# Side-chain changes in a minibinder against an SRPBCC domain protein

Target, an SRPBCC domain-containing protein from Actinomycetota: MSRDVEATVDHDRRTATITTTFDHPPEAVWRLWSDPAAVARWWGPPGLPMTVDHHDLRPGGTVEVTVDAPGGTIRGRWDVIAVEPPRALRFTFSSDGLEPTEVDVRIVPEVDGSTQMVVTAGFTSEATFAHALAIGFVEGLSRSVAAAHDAL

Starting minibinder, 93 residues: NKKKKKNKSEEEEEEEENLVSFAEFLLKKIKKHNIKKYKEFSKKVKELEEKKDFKKLRKLAIIIGEEIEEKKIPLDMWEYIILEKFLKKLEKQ

A model of the two together, with the target as the first chain:
């Protein structure tokens, strides 16, 4: 039931990390990423329809999304780097007007039967990192990760 | 019978709908940050929409979008993407 997320910023590593815990097994948490219907429910902006146009969650594959947004259509893409079901995923995220970011997902079972999800966004330069912080990237990612609780 | 040709009126209506929806997005962001400016802008947007004065509505949307950028009103990632893409689109027209 908890929608608590913790957000941390590491200026030396140029990362933002969002952590949350689910009262579900790792395989259920993995489906948030591996099931296109689940991705469509939580990855995009709250309250705006998102379509998953393509979902190929394997190294070298892509996930492609479209958002029907105020003003018109917005597109986003994951370029998948690594996939280790049900515990790890890494991809590059890109969208219109946003510089690409590397996203690392870790899904860690806890001793009490819950599952921790750790989402880390990494940036290649200090300028890109500073820009992401200034445009509210951490707040946006936190909101999306919190919304993942409703997608289970 | 001109099947499958989209006439100027249909393209114009789509652009007008997109402009209105973008203006509503901008108003929503202003509302959360500055209720006084929201009330001023919202009244003007409504008046221009009712008059179907989309030339002036475009100019007003640009003003509101620039206000959001100037005052550094907080946006999340998706909101930033929306603002950047569609404000640039309006400025090029």
């Amino acid at each position: 039931m908890s929608r608590d997320v913790e957000a941390t910023v590491d200026h030396d590593r140029r990362t933002a990390t969002i952590t949350t815990t689910f009262d579900h097994p790792p395989e259920a948490v993995w489906r948030l990423w591996s099931d296109p219907a689940a991705v469509a429910r939580w990855w995009g902006p709250p309250g705006l329809p998102m379509t998953v146009d393509h979902h190929d969650l394997r190294p070298g594959g892509t996930v492609e999304v479209t958002v029907d947004a105020p003003g018109g259509t917005i597109r986003g893409r994951w370029d998948v780097i690594a996939v280790e079901p049900p515990r790890a995923l890494r991809f590059t995220f890109s969208s219109d007007g946003l510089e690409p970011t590397e996203v690392d997902v870790r899904i860690v079972p806890e001793v009490d039967g819950s599952t921790q999800m750790v989402v880390t966004a990494g940036f290649t330069s200090e300028a890109t990192f500073a820009h992401a912080l200034a445009i509210g990237f951490v707040e946006g990612l936190s909101r999306s990760v919190a919304a993942a609780h409703d997608a289970l | 019978n001109k099947k499958k040709k989209k006439n100027k009126s249909e393209e114009e209506e789509e652009e007008e709908e997109n402009l209105v929806s973008f203006a509503e997005f901008l108003l929503k962001k202003i509302k959360k940050h500055n209720i006084k400016k929201y009330k001023e802008f919202s009244k003007k947007v409504k008046e221009l929409e009712e008059k179907k004065d989309f030339k002036k509505l475009r100019k007003l949307a640009i003003i509101i979008g620039e206000e959001i950028e100037e005052k550094k009103i907080p946006l999340d990632m998706w909101e930033y993407i929306i603002l950047e893409k569609f404000l640039k689109k309006l400025e090029k027209q």

The site on the target included a strand-and-loop segment from Ala69 to Ile74, loop residues Pro45, Asp96 and Leu98, and a largely helical stretch from His131 to Arg143. The binder met it mainly with helix 4, while helix 1 lay against target Pro70 and Gly71.

All structures and effects on binding described here were computed, not measured. Each variant was made from, and compared with, the best design so far, called the reference.

## W78F

Binder Trp78, in helix 4, hydrogen-bonded to the backbone of target Trp43 and touched Trp43, Gly44, Pro45, Val67 and Ile74. Predicted binding by the W78F variant surpassed that of the starting design, and it became the reference. The pose shifted, placing Phe78 against target Pro45, Leu48, Val67, Ala69 and Ile74. The smaller ring may have fitted this nonpolar patch well enough to offset the lost hydrogen bond.

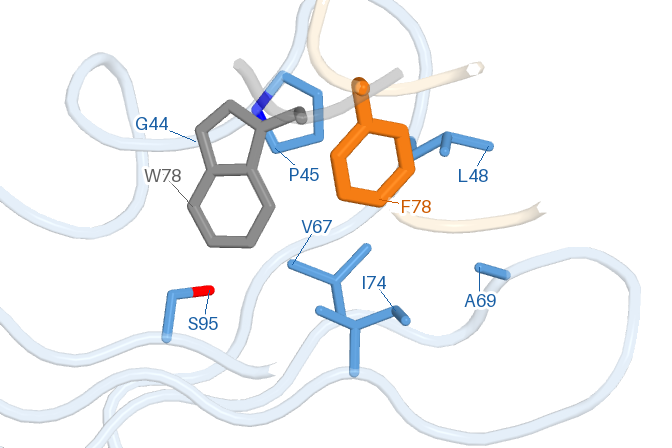
W78F near target Pro45, Leu48 and Ile74, with the old side chain gray, the new one orange and target residues blue. In every panel, a dashed line is a polar contact in that particular model; the description keeps to bonds found in a majority of the models.

## N18Y+F22D

Binder Asn18 and Phe22, in helix 1, both rested on target Gly71. With N18Y+F22D, the computed verdict was severe impairment. No reliable pose emerged. Placing a charge against the glycine loop may have been costly, but neither change was isolated.

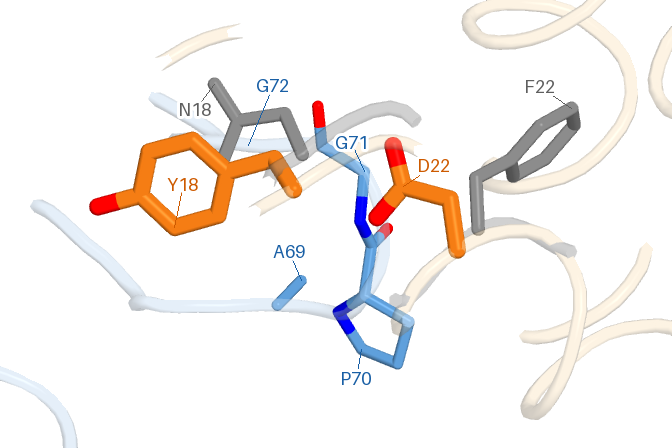
N18Y+F22D laid onto the reference pose, beside target Ala69 to Gly72.

## F25Q+F78Y

Binder Phe25, in helix 1, touched target Pro70, while Phe78 occupied its nonpolar patch. What F25Q+F78Y did was sharply reduce predicted binding. In a shifted pose, Gln25 hydrogen-bonded to the target's Pro46 backbone, and Tyr78 to its Trp43 backbone and Ser144. These bonds apparently could not make up for helix 1 losing its hold on target Gly71.

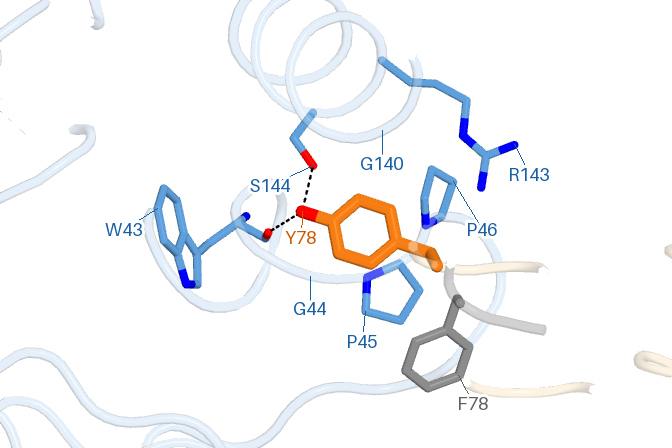
F78Y with target Trp43, Pro45 and Ser144.

## M77Y+K85V

In helix 4, Met77 touched target Leu98, Phe137 and Gly140, while Lys85 formed a salt bridge with target Asp96 and a hydrogen bond to the Thr73 backbone. The expected effect of M77Y+K85V on affinity was beneficial, and both changes joined W78F in the reference.

Tyr77 kept the methionine's partners and added target Ile135 and Gly136. Val85 simply lay against Asp96, and binder Phe78 moved toward target Pro46 and Gly140. Broader coverage by the tyrosine ring is a plausible explanation, although the credit cannot be divided between the changes.

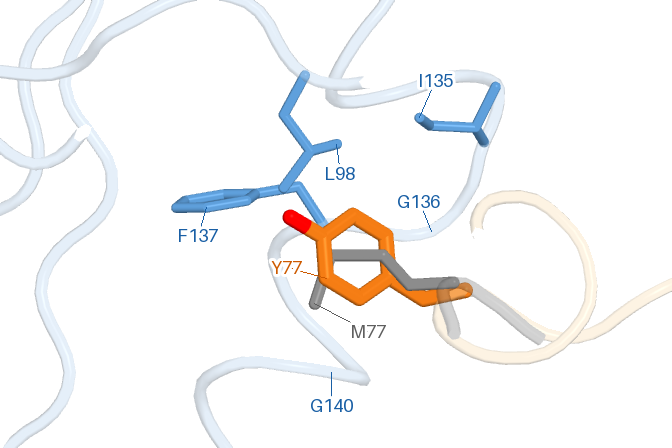
M77Y with target Leu98, Ile135 and Phe137.

## D76E+Y80F

Binder Asp76, in a loop, formed a salt bridge with target Arg143, and Tyr80, in helix 4, hydrogen-bonded to target His131 and touched Ile135. The D76E+Y80F variant showed greatly reduced binding in the model. The pose shifted and both polar links disappeared, leaving Glu76 against target Pro46 and Arg143, and Phe80 against Ile135 and Phe137. Those links may have helped to position the binder.

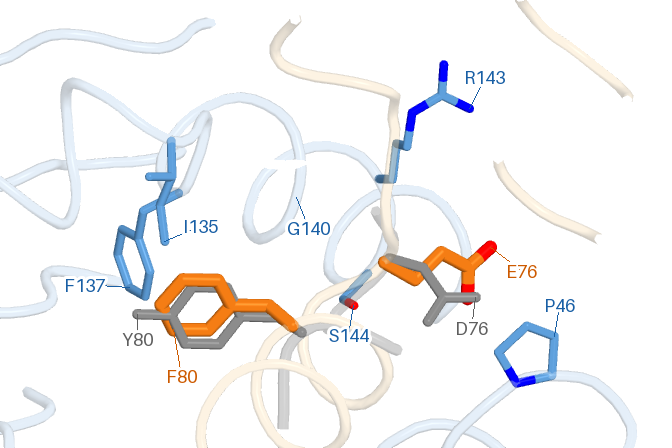
D76E+Y80F near target Ile135, Phe137 and Arg143, with the old binder laid onto the new pose.

## F86L

Binder Phe86, in helix 4, spanned target Pro70 through Ile74. Predicted binding by the F86L variant trailed far behind that of the reference. Leu86 reached only Gly71 and Gly72, the pose shifted, and binder Ser21 lost its hydrogen bond to the target's Gly71 backbone. Glycines leave the backbone exposed, and a flat ring probably covers it better than a branched side chain.

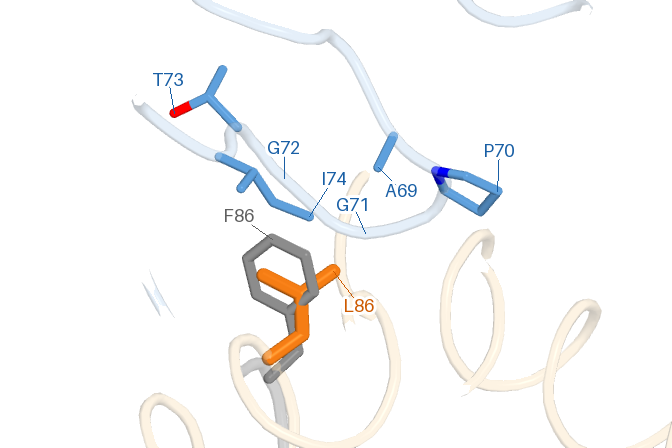
F86L with target Ala69 to Ile74.

## F86V

F86V put a small, branched side chain in place of the same ring. The computed verdict was impairment. Val86 touched only target Gly71, again suggesting inadequate coverage, though the contacts do not explain why valine cost less than leucine.

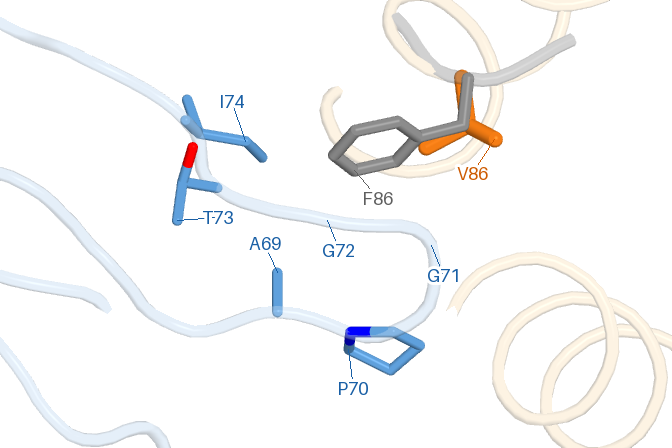
F86V with target Ala69 to Ile74.

## N18K+F86L

Binder Asn18 shared target Gly71 and Gly72 with Phe86. Together, N18K+F86L greatly reduced predicted binding. Lys18 touched only Gly71, Leu86 touched only the two glycines, and the Ser21 bond was lost. Since F86L alone had been very costly, the lysine's contribution remained unclear.

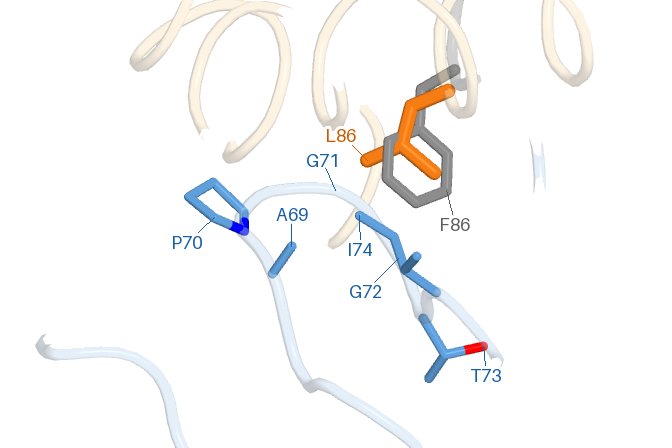
F86L in the double variant, with target Ala69 to Ile74.

## D76E+I82M

Binder Asp76 paired with target Arg143, and Ile82, in helix 4, touched target Ala69 and Pro70. The expected effect of D76E+I82M on affinity was detrimental. Both new residues kept those interactions, but binder Phe78 traded target Pro46, Gly140 and Arg143 for Leu48, Val67 and Ile74. The longer, more flexible side chains may have been costlier to hold in place.

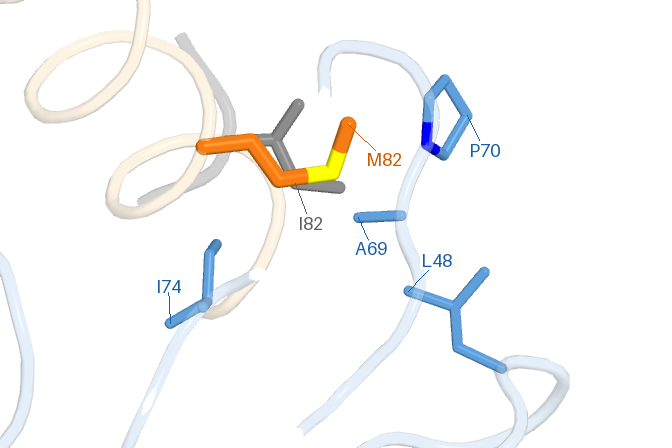
I82M with target Leu48, Ala69, Pro70 and Ile74.

## N18T

Binder Asn18 lay against target Gly71 and Gly72. The N18T variant showed reduced binding in the model. Thr18 retained only Gly71, and nearby Ser21 lost its hydrogen bond, suggesting that asparagine helped to seat helix 1 on the target loop.

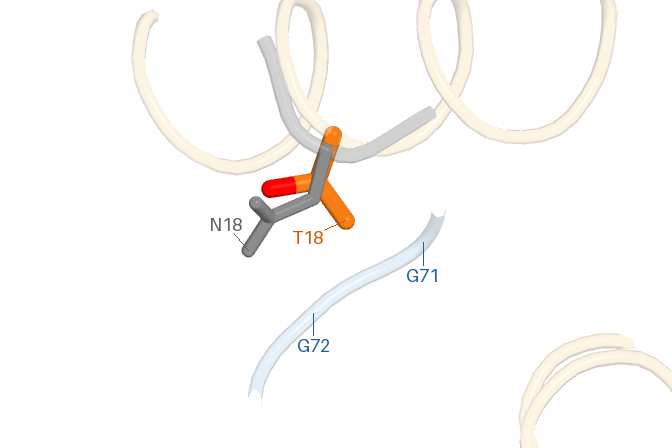
N18T with target Gly71 and Gly72.

## F78Y

In this reference, binder Phe78 touched target Pro45, Pro46, Gly140 and Arg143. Predicted binding by the F78Y variant resembled that of the reference, which was retained. Tyr78 lost the Arg143 contact but hydrogen-bonded to target Ser144 and the Gly140 backbone, perhaps just repaying the cost of removing its hydroxyl from water. This points toward F25Q as the problem in F25Q+F78Y, although the reference then was different.

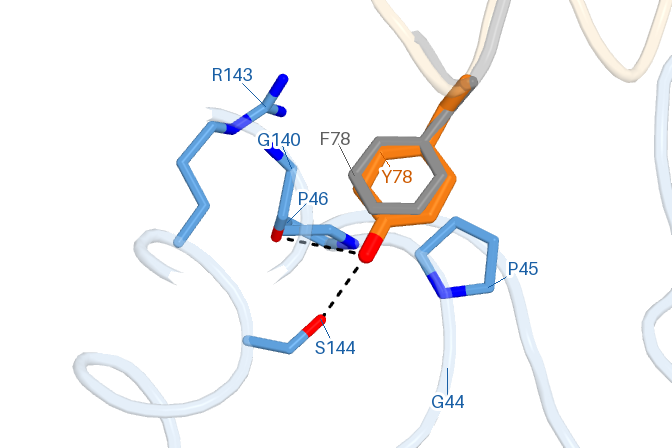
F78Y with target Pro45, Pro46, Gly140 and Ser144.

## I81M

Binder Ile81, in helix 4, touched target Leu98. For I81M, the computed verdict was essentially no change, and isoleucine stayed. Met81 reached target Ile74 as well as Leu98, so either nonpolar side chain seemed adequate, with no benefit from the extra contact.

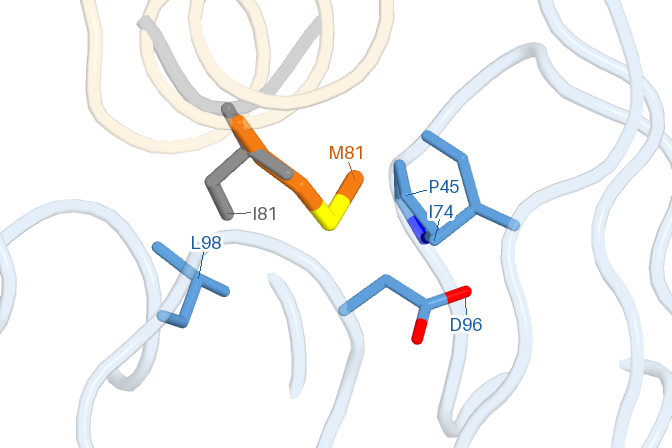
I81M with target Ile74 and Leu98.

## N18V

N18V replaced the binder amide beside target Gly71 and Gly72 with a nonpolar group. It reduced predicted binding. Val18 still touched both glycines, but the Ser21 bond disappeared again. Valine and threonine both branch at the beta carbon, a shape that may sit poorly in this helix.

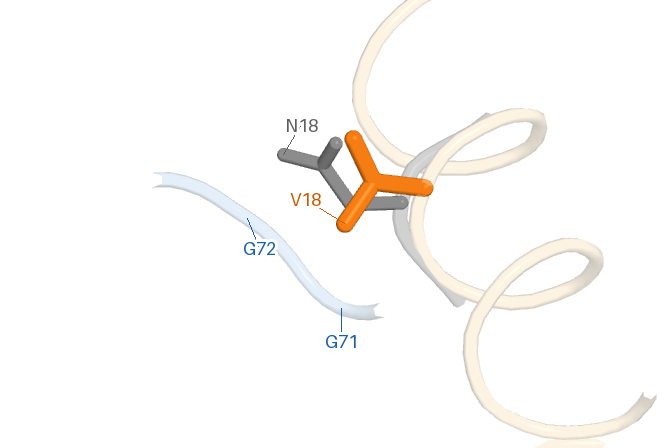
N18V with target Gly71 and Gly72.

## F22K+I82A

Binder Phe22 rested on target Gly71, and Ile82 on target Ala69 and Pro70. The expected effect of F22K+I82A on affinity was strongly detrimental, and the binder could not be placed reliably. Removing nonpolar bulk from both helices probably undermined their grip. Both variants with a charge at position 22 lacked a dependable pose, but each carried another change.

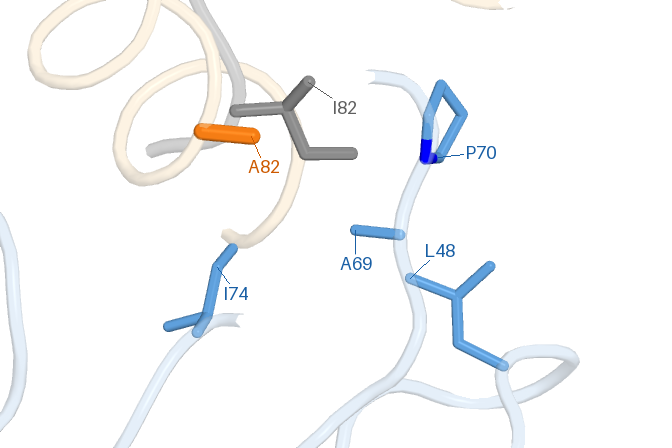
I82A near target Ala69 and Pro70, with the variant laid onto the reference pose.

## Y77F+F78M

Binder Tyr77 covered the target patch around Leu98 and Phe137, and Phe78 the patch around Pro45 and Gly140. The Y77F+F78M variant showed much weaker binding in the model. The pose shifted, bringing Phe77 against target Trp43, Phe93 and Phe137, and Met78 against Trp43 to Pro45. Helix 1 lost contacts with the target's glycine loop, which may account for the decline.

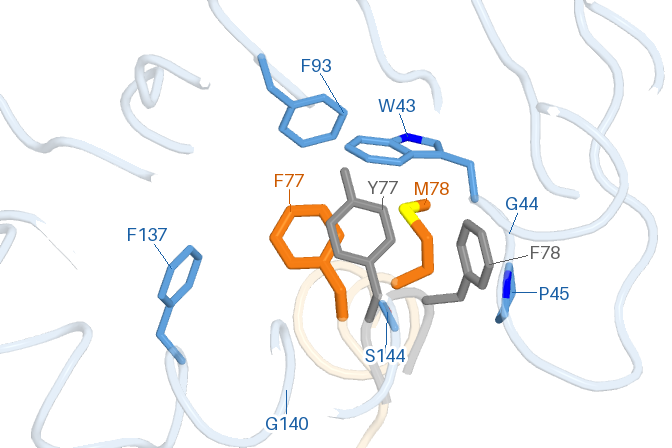
Y77F+F78M near target Trp43, Phe93 and Phe137, with the old binder laid onto the new pose.

## F86I

F86I exchanged the binder ring spanning target Pro70 to Ile74 for isoleucine. Predicted binding trailed that of the reference. Ile86 reached only Gly71 and Gly72, and the Ser21 bond was lost. Nonpolar character alone seemed no substitute for the ring's breadth.

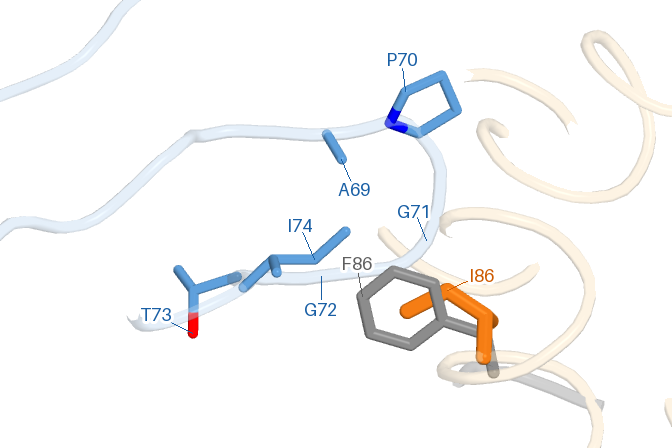
F86I with target Ala69 to Ile74.

## F78I+F86S

Binder Phe78 lay against the target's Pro45 and Gly140 patch, and Phe86 along Pro70 to Ile74. With F78I+F86S, the computed verdict was impairment. Ile78 touched target Pro45 and Leu48, Ser86 merely grazed Pro70 and Gly71, and binder Asp76 lost its salt bridge. Reduced coverage is a likely cause, though it does not explain why the loss was milder than with F86L.

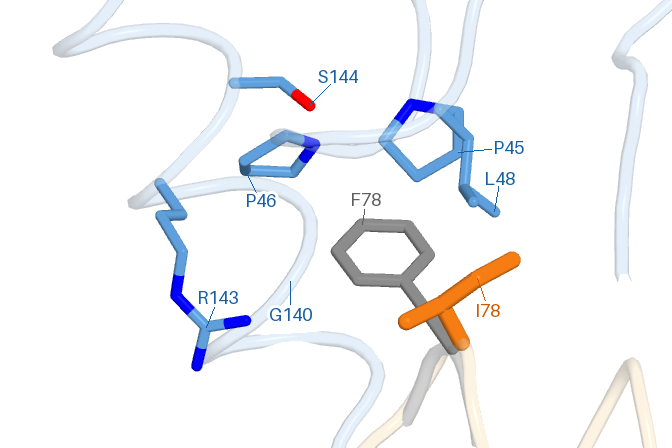
F78I with target Pro45, Leu48 and Arg143.

## W78F+M77Y+K85V and the target's preferences

The best design carried W78F+M77Y+K85V. It had a confidently modelled interface and was predicted to bind far better than the starting design.

Final sequence: NKKKKKNKSEEEEEEEENLVSFAEFLLKKIKKHNIKKYKEFSKKVKELEEKKDFKKLRKLAIIIGEEIEEKKIPLDYFEYIILEVFLKKLEKQ

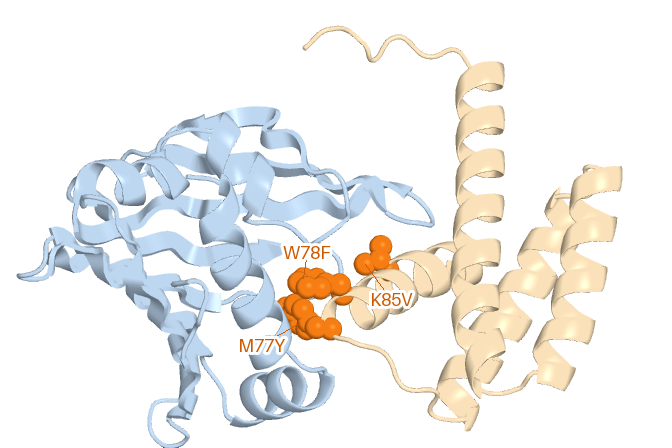
The final complex, with the target pale blue, the binder pale orange and the side chains changed by W78F+M77Y+K85V as orange spheres.

The predictions favor a binder whose helix 4 presents broad aromatic surfaces: Tyr77 against target Leu98 and Ile135 to Phe137, phenylalanine or tyrosine at 78 against Pro45 and Pro46, and Phe86 along Pro70 to Ile74. Binder position 81 accepted isoleucine or methionine, Ile82 was best retained, and Val85 served without a salt bridge when introduced with Tyr77.

Around this core, they favor keeping binder Asn18, Ser21, Phe22 and Phe25 on the target's Pro70 to Gly72 turn, Asp76 paired with target Arg143, and Tyr80 bonded to target His131, although only Asn18 among these was changed alone. The changes to avoid are smaller, nonaromatic residues at 86, beta-branched residues at 18 and, less certainly, charges at 22 or glutamate at 76. Every variant that lost the hydrogen bond from binder Ser21 to target Gly71 was predicted to bind worse, whatever contacts it gained elsewhere.